# Substitutions in an antibody Fv against a bacterial DUF5053 domain-containing protein

The target is a bacterial DUF5053 domain-containing protein: MRTLKDDLLKMDTLHGEELDAHLIKMKALYIKPEEKEAIRKHLDAELNAIENRVDSLDKSITIREQMNEIIDLIPISYIAKNYFGKSRAWLYQRINGYRVRGRVYTLNDKEIETFNKALKDISNKIGSLSVS

The starting Fv, numbered sequentially along each chain, is: VH: QVQLQQSGAELVRPGTSVKISCKASGYNFAKGTMGWVKQRPGHGLEWIGDIRIQYGYLNYNEKFKGKATLTADTSSSTAYMQLSSLTSEDSAVYFCATEHNDEEYWGQGTTLTVSS VL: DIQMTQSSSSFSVSLGDRTTITCKASEDIDDYLAWFQQKPGNAPRLLISGDFTRQTGVPSRFSGSGSGKDYTLSITSLQTEDVATYYCQQYDDYPYTFGGGTKLEIK

Co-folded model of the target and the binder:
Amino acid sequence: MRTLKDDLLKMDTLHGEELDAHLIKMKALYIKPEEKEAIRKHLDAELNAIENRVDSLDKSITIREQMNEIIDLIPISYIAKNYFGKSRAWLYQRINGYRVRGRVYTLNDKEIETFNKALKDISNKIGSLSVS
Amino acid sequence: QVQLQQSGAELVRPGTSVKISCKASGYNFAKGTMGWVKQRPGHGLEWIGDIRIQYGYLNYNEKFKGKATLTADTSSSTAYMQLSSLTSEDSAVYFCATEHNDEEYWGQGTTLTVSS
Amino acid sequence: DIQMTQSSSSFSVSLGDRTTITCKASEDIDDYLAWFQQKPGNAPRLLISGDFTRQTGVPSRFSGSGSGKDYTLSITSLQTEDVATYYCQQYDDYPYTFGGGTKLEIK
């Protein structure tokens, strides 16, 4: 049985011409106002995701992307306070490369050096730990 | 096309709570961030906090922690700010604001009067 | 918290003249500065942000400049509709903070 939920989920796996064709079929099939609204909200979410990817390409590679899955191991609040004298949010915005008012938050070259120094210091501290 | 419509003026007693709404239209509310600003005569503008709607991630100005509670309802595209333990210092105009495609949009303001 | 200081709370300017409004931050905010215009009874209107970019519909007589801690809003060829209060806001670090405002009046 074909449902709107299933077609929205399939939409997430498609791109290019396949996505366009799927959307045309969905617009013909789902004519009720609540169905059109659900499609519109889903498309808006997709477009915002694309916009976020494009904004990320306005700089080389975000610090978040370079760190990949180990970012969750990094004590962001500790680094922000002790190496930068800033809030957690200040550093997090720059790690994630958030775009606000037409400008992407970034770390400059000196701040990148500070961040890398913090990572090395923390790595040394963690690597010297042993529990019994 | 982006519009933020705030709830109407409120006259309330000290010690009570109030919930101000901000209904959004014309953009993807769930992906957005909603900020809140306080304005008292003679005190200018104060940033209260914001909420990243999709994840429920909150940032508060420490001055308003415990005073303001930010929430959102994606099904109604409405953001809320609840103010608790109201005093005369909470009497102000409150604005919601958001950004969409590098443009900033503000609600019309909600006047709160706390009076005995 | 980063304090934003607008040294003049108000001043009067003649029509057609150039004027500047200054804003000083308590620390380097790396050009994360916005300028707002507010007329009585209205919400603030964002004029300039993000590397001193004018928002859509903002006349070219408005421009921003500065760096580090010191920032200015310039208004050339002043018009009657420019009568308002102007606020700077830093958005470098939380909490975001506003200057105290500068009220611009016509002589």

Every structure and binding outcome described here is a prediction from a modeled interface, not a measurement.

1. The binder is changed by heavy-chain Y55R, and the predicted result is no net effect on binding. Neither tyrosine nor arginine at this CDR-H2 position keeps a steady contact with the target, which probably explains the indifference. The starting design remains the parent, the best design so far, on which the next round builds.

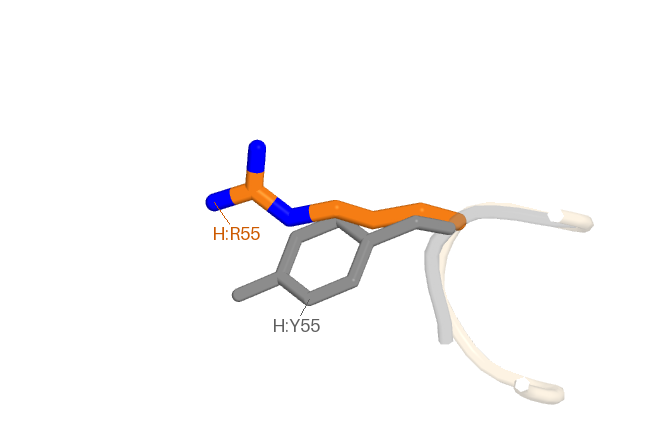
Heavy-chain Y55R, with the old side chain gray and the new one orange; target residues, blue in the close-ups, are too distant to be drawn here. Throughout, dashed lines are the polar contacts of just the one model drawn; some don't hold up in repeat predictions, and the text doesn't count them.

2. The light-chain S49Y variant's affinity is estimated to be lower than the parent's. Both side chains at this framework position lie against target Arg101, but with tyrosine the binding pose moves. Light-chain Leu46 parts from that arginine, and light-chain Asp92 loses its hydrogen bond to target Trp90. The ring appears too bulky for the space beside the arginine, and serine stays.

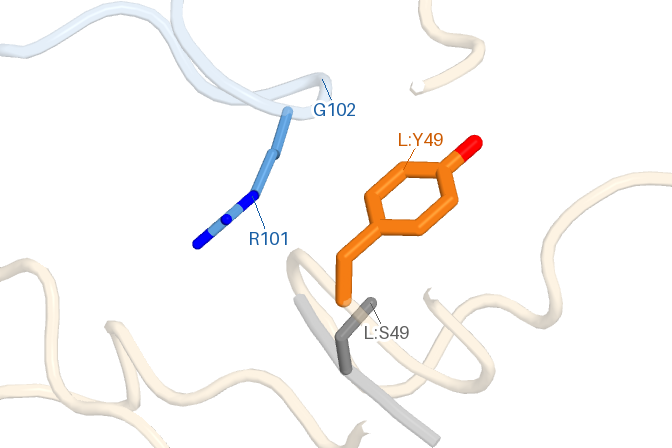
Light-chain S49Y with target Arg101 and Gly102.

3. When light-chain Y32W is introduced into the parent, predicted binding improves. The CDR-L1 tyrosine rests on target Arg103 and Tyr105, and tryptophan keeps both contacts while reaching Val104 between them. Its larger ring system probably helps by covering more of this target loop. The substitution is carried forward.

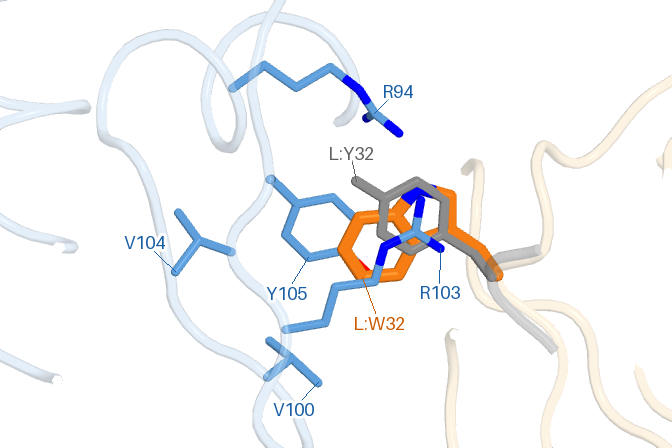
Light-chain Y32W with target Arg94, Val100, Arg103, Val104 and Tyr105.

4. For heavy-chain R52W with light-chain D30N, T53K and Y94S, tighter binding is computed. In CDR-H2, arginine lies against target Tyr98 alone, whereas tryptophan also meets Val100 and removes a positive charge near an arginine-rich loop. Heavy-chain Tyr57 now reaches target Tyr98 too. In CDR-L2, Lys53 hydrogen-bonds to the backbone of target Gly102, where threonine had no lasting contact. Against these gains, light-chain Asn30 keeps a backbone hydrogen bond to target Arg103 but forfeits the salt bridge, light-chain Ser94 only grazes target Ala89 where tyrosine packed, and light-chain Tyr96 loses its hydrogen bond to target Tyr105. The added aromatic packing may outweigh the losses, but no single substitution can be credited. All four enter the parent.

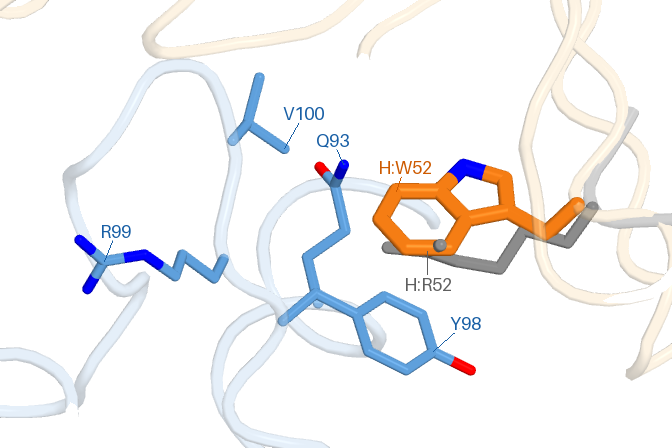
Heavy-chain R52W with target Gln93, Tyr98, Arg99 and Val100.

5. The binder is changed by heavy-chain E99D and light-chain E27Q, S49L and D93T, and what follows is a large predicted impairment. The CDR-H3 aspartate preserves the hydrogen bond to the backbone of target Arg101, so the visible losses fall on the light chain. There Gln27 gives up the salt bridge to target Lys86, Leu49 cannot make serine's hydrogen bond to target Arg101, and Thr93 in CDR-L3 loses both hydrogen bonds to target Ser87. CDR-L2 also lets go of target Gly102 and Arg103. These polar losses probably add up, and the parent is retained.

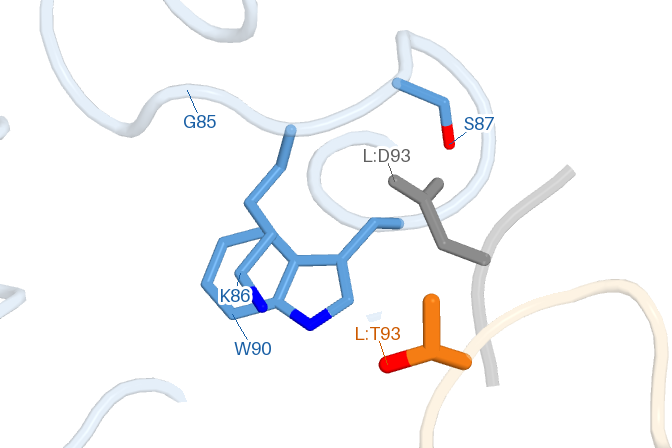
Light-chain D93T with target Gly85, Lys86, Ser87 and Trp90.

6. The light-chain T56R variant's affinity is estimated to be close to the parent's. This CDR-L2 position has no persistent target contact with either residue, so the new charge apparently finds no partner. The substitution is not kept.

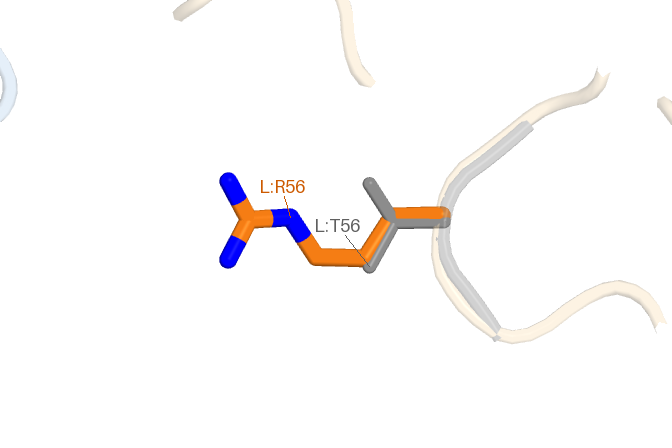
Light-chain T56R, with no target residue near enough to be drawn.

7. When light-chain D51F is introduced, modeled binding is essentially unchanged. Phenylalanine in CDR-L2 still leans on target Arg103 but cannot make aspartate's salt bridge. Light-chain Asn30 and Asp31 lose their backbone hydrogen bonds to the same arginine, and light-chain Glu27 loses its bridge to target Lys86. An aromatic face can interact favorably with arginine, but the contacts do not explain why so much is lost at no apparent cost. The parent stands.

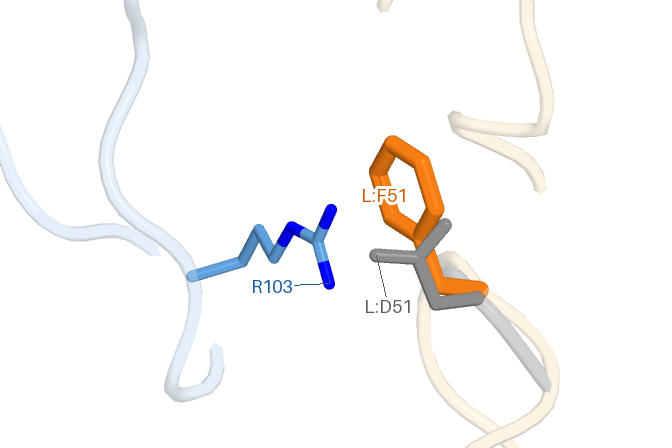
Light-chain D51F with target Arg103.

8. For heavy-chain N101S and D102N with light-chain E27D and D51S, the computed result is essentially unaltered binding. Heavy-chain position 101 has no stable target contact either way, while its CDR-H3 neighbor Asn102 gives up the salt bridge to target Arg99. The shorter light-chain Asp27 only brushes target Lys86, and light-chain Ser51 releases target Arg103. The hydrogen bond from light-chain Lys53 also goes. The salt bridges at these positions therefore seem to contribute little, perhaps because water solvates the separated charges about as well. None of the substitutions is adopted.

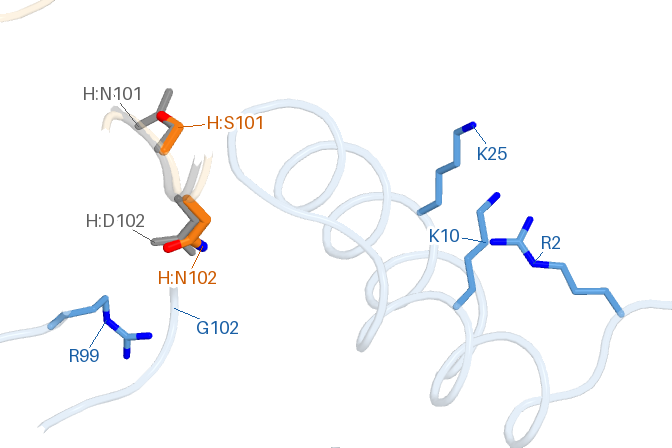
Heavy-chain D102N and N101S with target Arg2, Lys10, Lys25, Arg99 and Gly102.

9. The binder receives heavy-chain Y57W and H100D with light-chain W32Q and D51G, and a severe impairment of binding is predicted. Light-chain Gln32 holds target Arg103 but abandons Val104 and Tyr105, and light-chain Gly51 has no side chain to offer that arginine. Heavy-chain Trp57 keeps target Tyr92 and trades Tyr98 for Asn96, while heavy-chain position 100 remains without a steady partner. The pose changes, and light-chain hydrogen bonds to target residues 101 to 103 are lost. Given round 3, removal of the CDR-L1 tryptophan is a likely contributor, though it is not isolated here. The parent is kept.

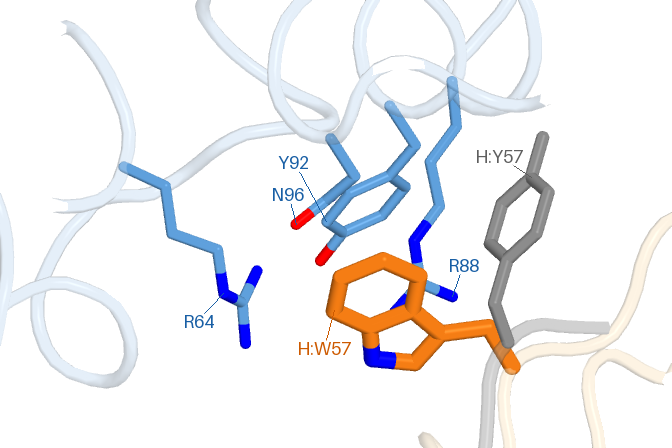
Heavy-chain Y57W with target Arg64, Arg88, Tyr92 and Asn96.

10. The variant with light-chain N30S, R54K, Y91I and D92R has an estimated affinity far below the parent's. In CDR-L3, Asp92 makes a salt bridge and a backbone hydrogen bond with target Arg94, whereas arginine puts a positive charge beside target Arg94 and Lys86. The adjacent light-chain Asp93 loses part of its hold on target Lys86 and Ser87, and light-chain Ile91 keeps target Val100 but lacks tyrosine's contact with Arg101. The other two substitutions leave their contacts as they were. Repulsion and reduced packing are plausible causes, and the set is discarded.

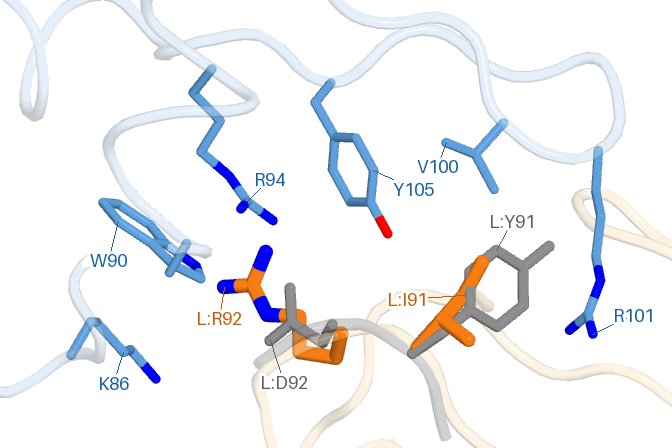
Light-chain D92R and Y91I with target Lys86, Trp90, Arg94, Val100, Arg101 and Tyr105.

11. When heavy-chain N59F and D102S and light-chain A34L and D51N are introduced, predicted binding weakens. Heavy-chain Phe59 and light-chain Leu34 turn marginal contacts into packing against target Ala89 and Arg101, respectively. Heavy-chain Ser102 disengages from target Arg99 and Gly102, and light-chain Asn51 exchanges the salt bridge to target Arg103 for a hydrogen bond. As the pose moves, target Arg101 gains new partners but loses its packing with light-chain Leu46 and its hydrogen bond with light-chain Ser49. Heavy-chain Tyr57 also leaves target Tyr98. Added bulk may displace an already good fit, and the parent stays.

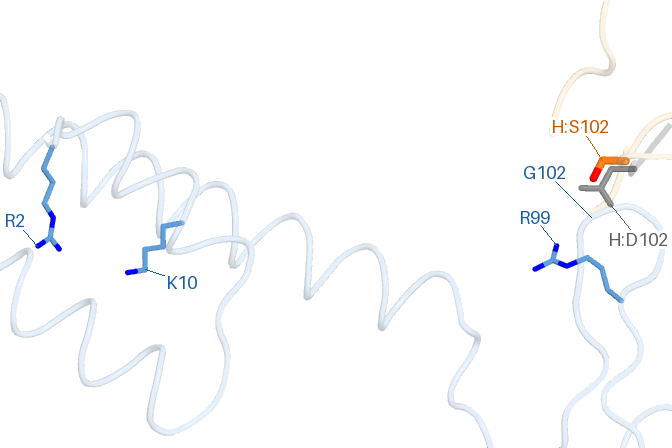
Heavy-chain D102S with target Arg2, Lys10, Arg99 and Gly102.

12. For heavy-chain Y57W and D102Y with light-chain E27W and D51E, binding is computed to be about the same. Heavy-chain Trp57 adds target Ala89 and Gln93 to its contacts with Tyr92 and Tyr98, and light-chain Glu51 preserves the bridge to target Arg103. Heavy-chain Tyr102 replaces the bridge to target Arg99 with packing, light-chain Trp27 scarcely reaches target Lys86, and light-chain Ser49 loses its hydrogen bond. Gains and losses may cancel or may each be small. The parent is unchanged.

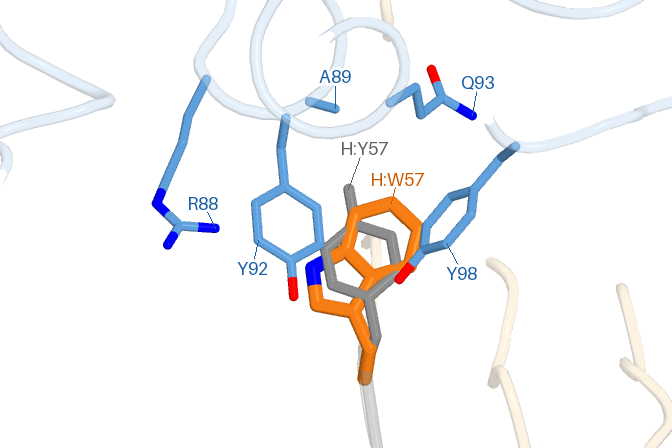
Heavy-chain Y57W with target Arg88, Ala89, Tyr92, Gln93 and Tyr98.

13. The binder is changed by heavy-chain Y55F, with no net effect expected on binding. In the current parent this CDR-H2 tyrosine just skims target Tyr98, and phenylalanine settles against it. Together with round 1, the result suggests a peripheral, tolerant position. Tyrosine is retained.

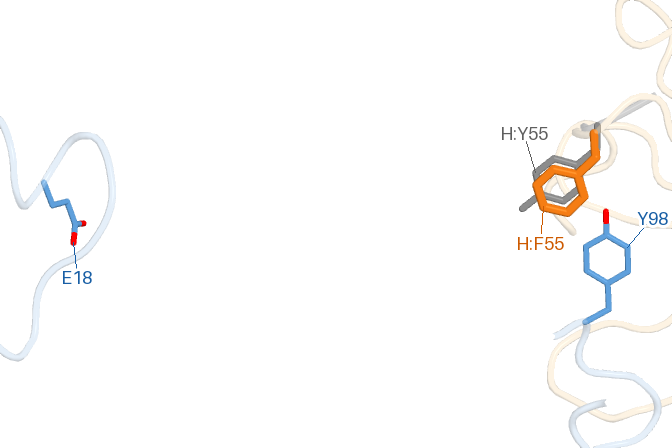
Heavy-chain Y55F with target Glu18 and Tyr98.

14. The heavy-chain D102S variant's affinity is estimated to be near that of the parent. Serine loses the salt bridge to target Arg99 and most of the contact with Gly102, whose backbone also loses its hydrogen bond to light-chain Lys53. As in round 8, these interactions seem dispensable, so this substitution alone is unlikely to explain round 11. It is not carried forward.

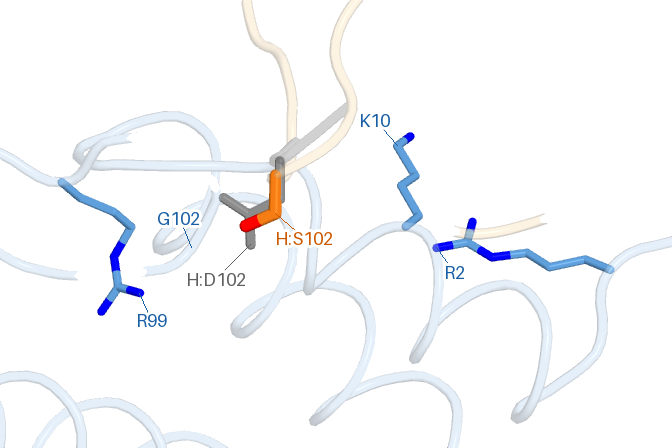
Heavy-chain D102S with target Arg2, Lys10, Arg99 and Gly102.

15. When heavy-chain D102E and light-chain S49A, D93L and S94T are introduced, predicted binding is greatly weakened. Heavy-chain Glu102 reproduces aspartate's contacts, and light-chain Thr94 gains a hydrogen bond to target Ser87. However, light-chain Leu93 retains only target Trp90, losing Lys86 and both hydrogen bonds to Ser87, and light-chain Ala49 lacks the hydroxyl that bonds to the backbone of target Arg101. Light-chain Glu27 and Lys53 lose their partners too. This echoes round 5, but light-chain positions 49 and 93 change together both times, so their effects cannot be separated. The parent stands.

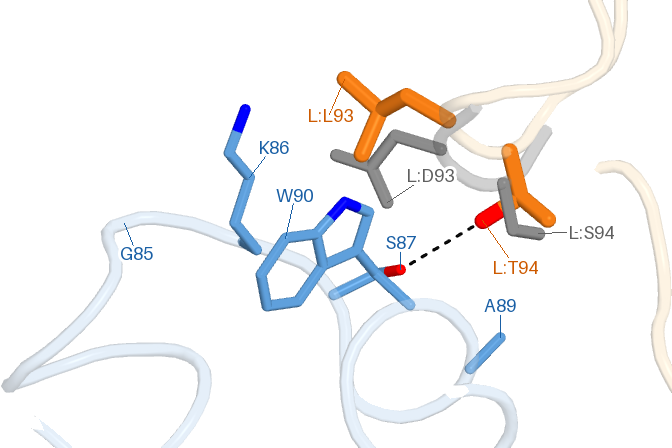
Light-chain D93L and S94T with target Gly85, Lys86, Ser87, Ala89 and Trp90.

The best design is the parent formed in round 4, which is predicted to bind far better than the starting Fv and has a confidently modeled interface. It carries heavy-chain R52W and light-chain D30N, Y32W, T53K and Y94S.

Its sequence is: VH: QVQLQQSGAELVRPGTSVKISCKASGYNFAKGTMGWVKQRPGHGLEWIGDIWIQYGYLNYNEKFKGKATLTADTSSSTAYMQLSSLTSEDSAVYFCATEHNDEEYWGQGTTLTVSS VL: DIQMTQSSSSFSVSLGDRTTITCKASEDINDWLAWFQQKPGNAPRLLISGDFKRQTGVPSRFSGSGSGKDYTLSITSLQTEDVATYYCQQYDDSPYTFGGGTKLEIK

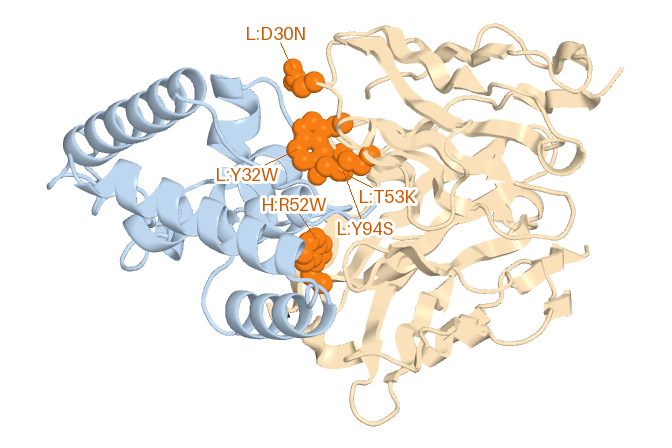
The final complex, with the target pale blue, the binder pale orange and the side chains that differ from the start as orange spheres.

Against this target, the predictions favor broad aromatic side chains along the loop from Tyr98 to Tyr105. Light-chain Trp32, which covers target Arg103 to Tyr105, has the most direct support. Heavy-chain Trp52 and light-chain Tyr91 pack against the same loop, though their evidence comes from combined substitutions. Target Arg101 is held by heavy-chain Glu99 and Glu104 and light-chain Leu46, Ser49, Gln89 and Tyr91, and a small hydrogen-bonding residue appears to suit light-chain position 49. In CDR-L3, the predictions favor keeping Asp92 opposite target Arg94 and Asp93 opposite target Lys86 and Ser87.

Although the site is rich in positive charge, not every salt bridge seems to matter: those from heavy-chain position 102 and light-chain positions 27 and 51 can be lost with little predicted change. The changes to avoid appear to be added bulk beside target Arg101, a positive charge at light-chain position 92, loss of the aromatic ring at light-chain position 32, and joint removal of the hydrogen bonds at light-chain positions 49 and 93.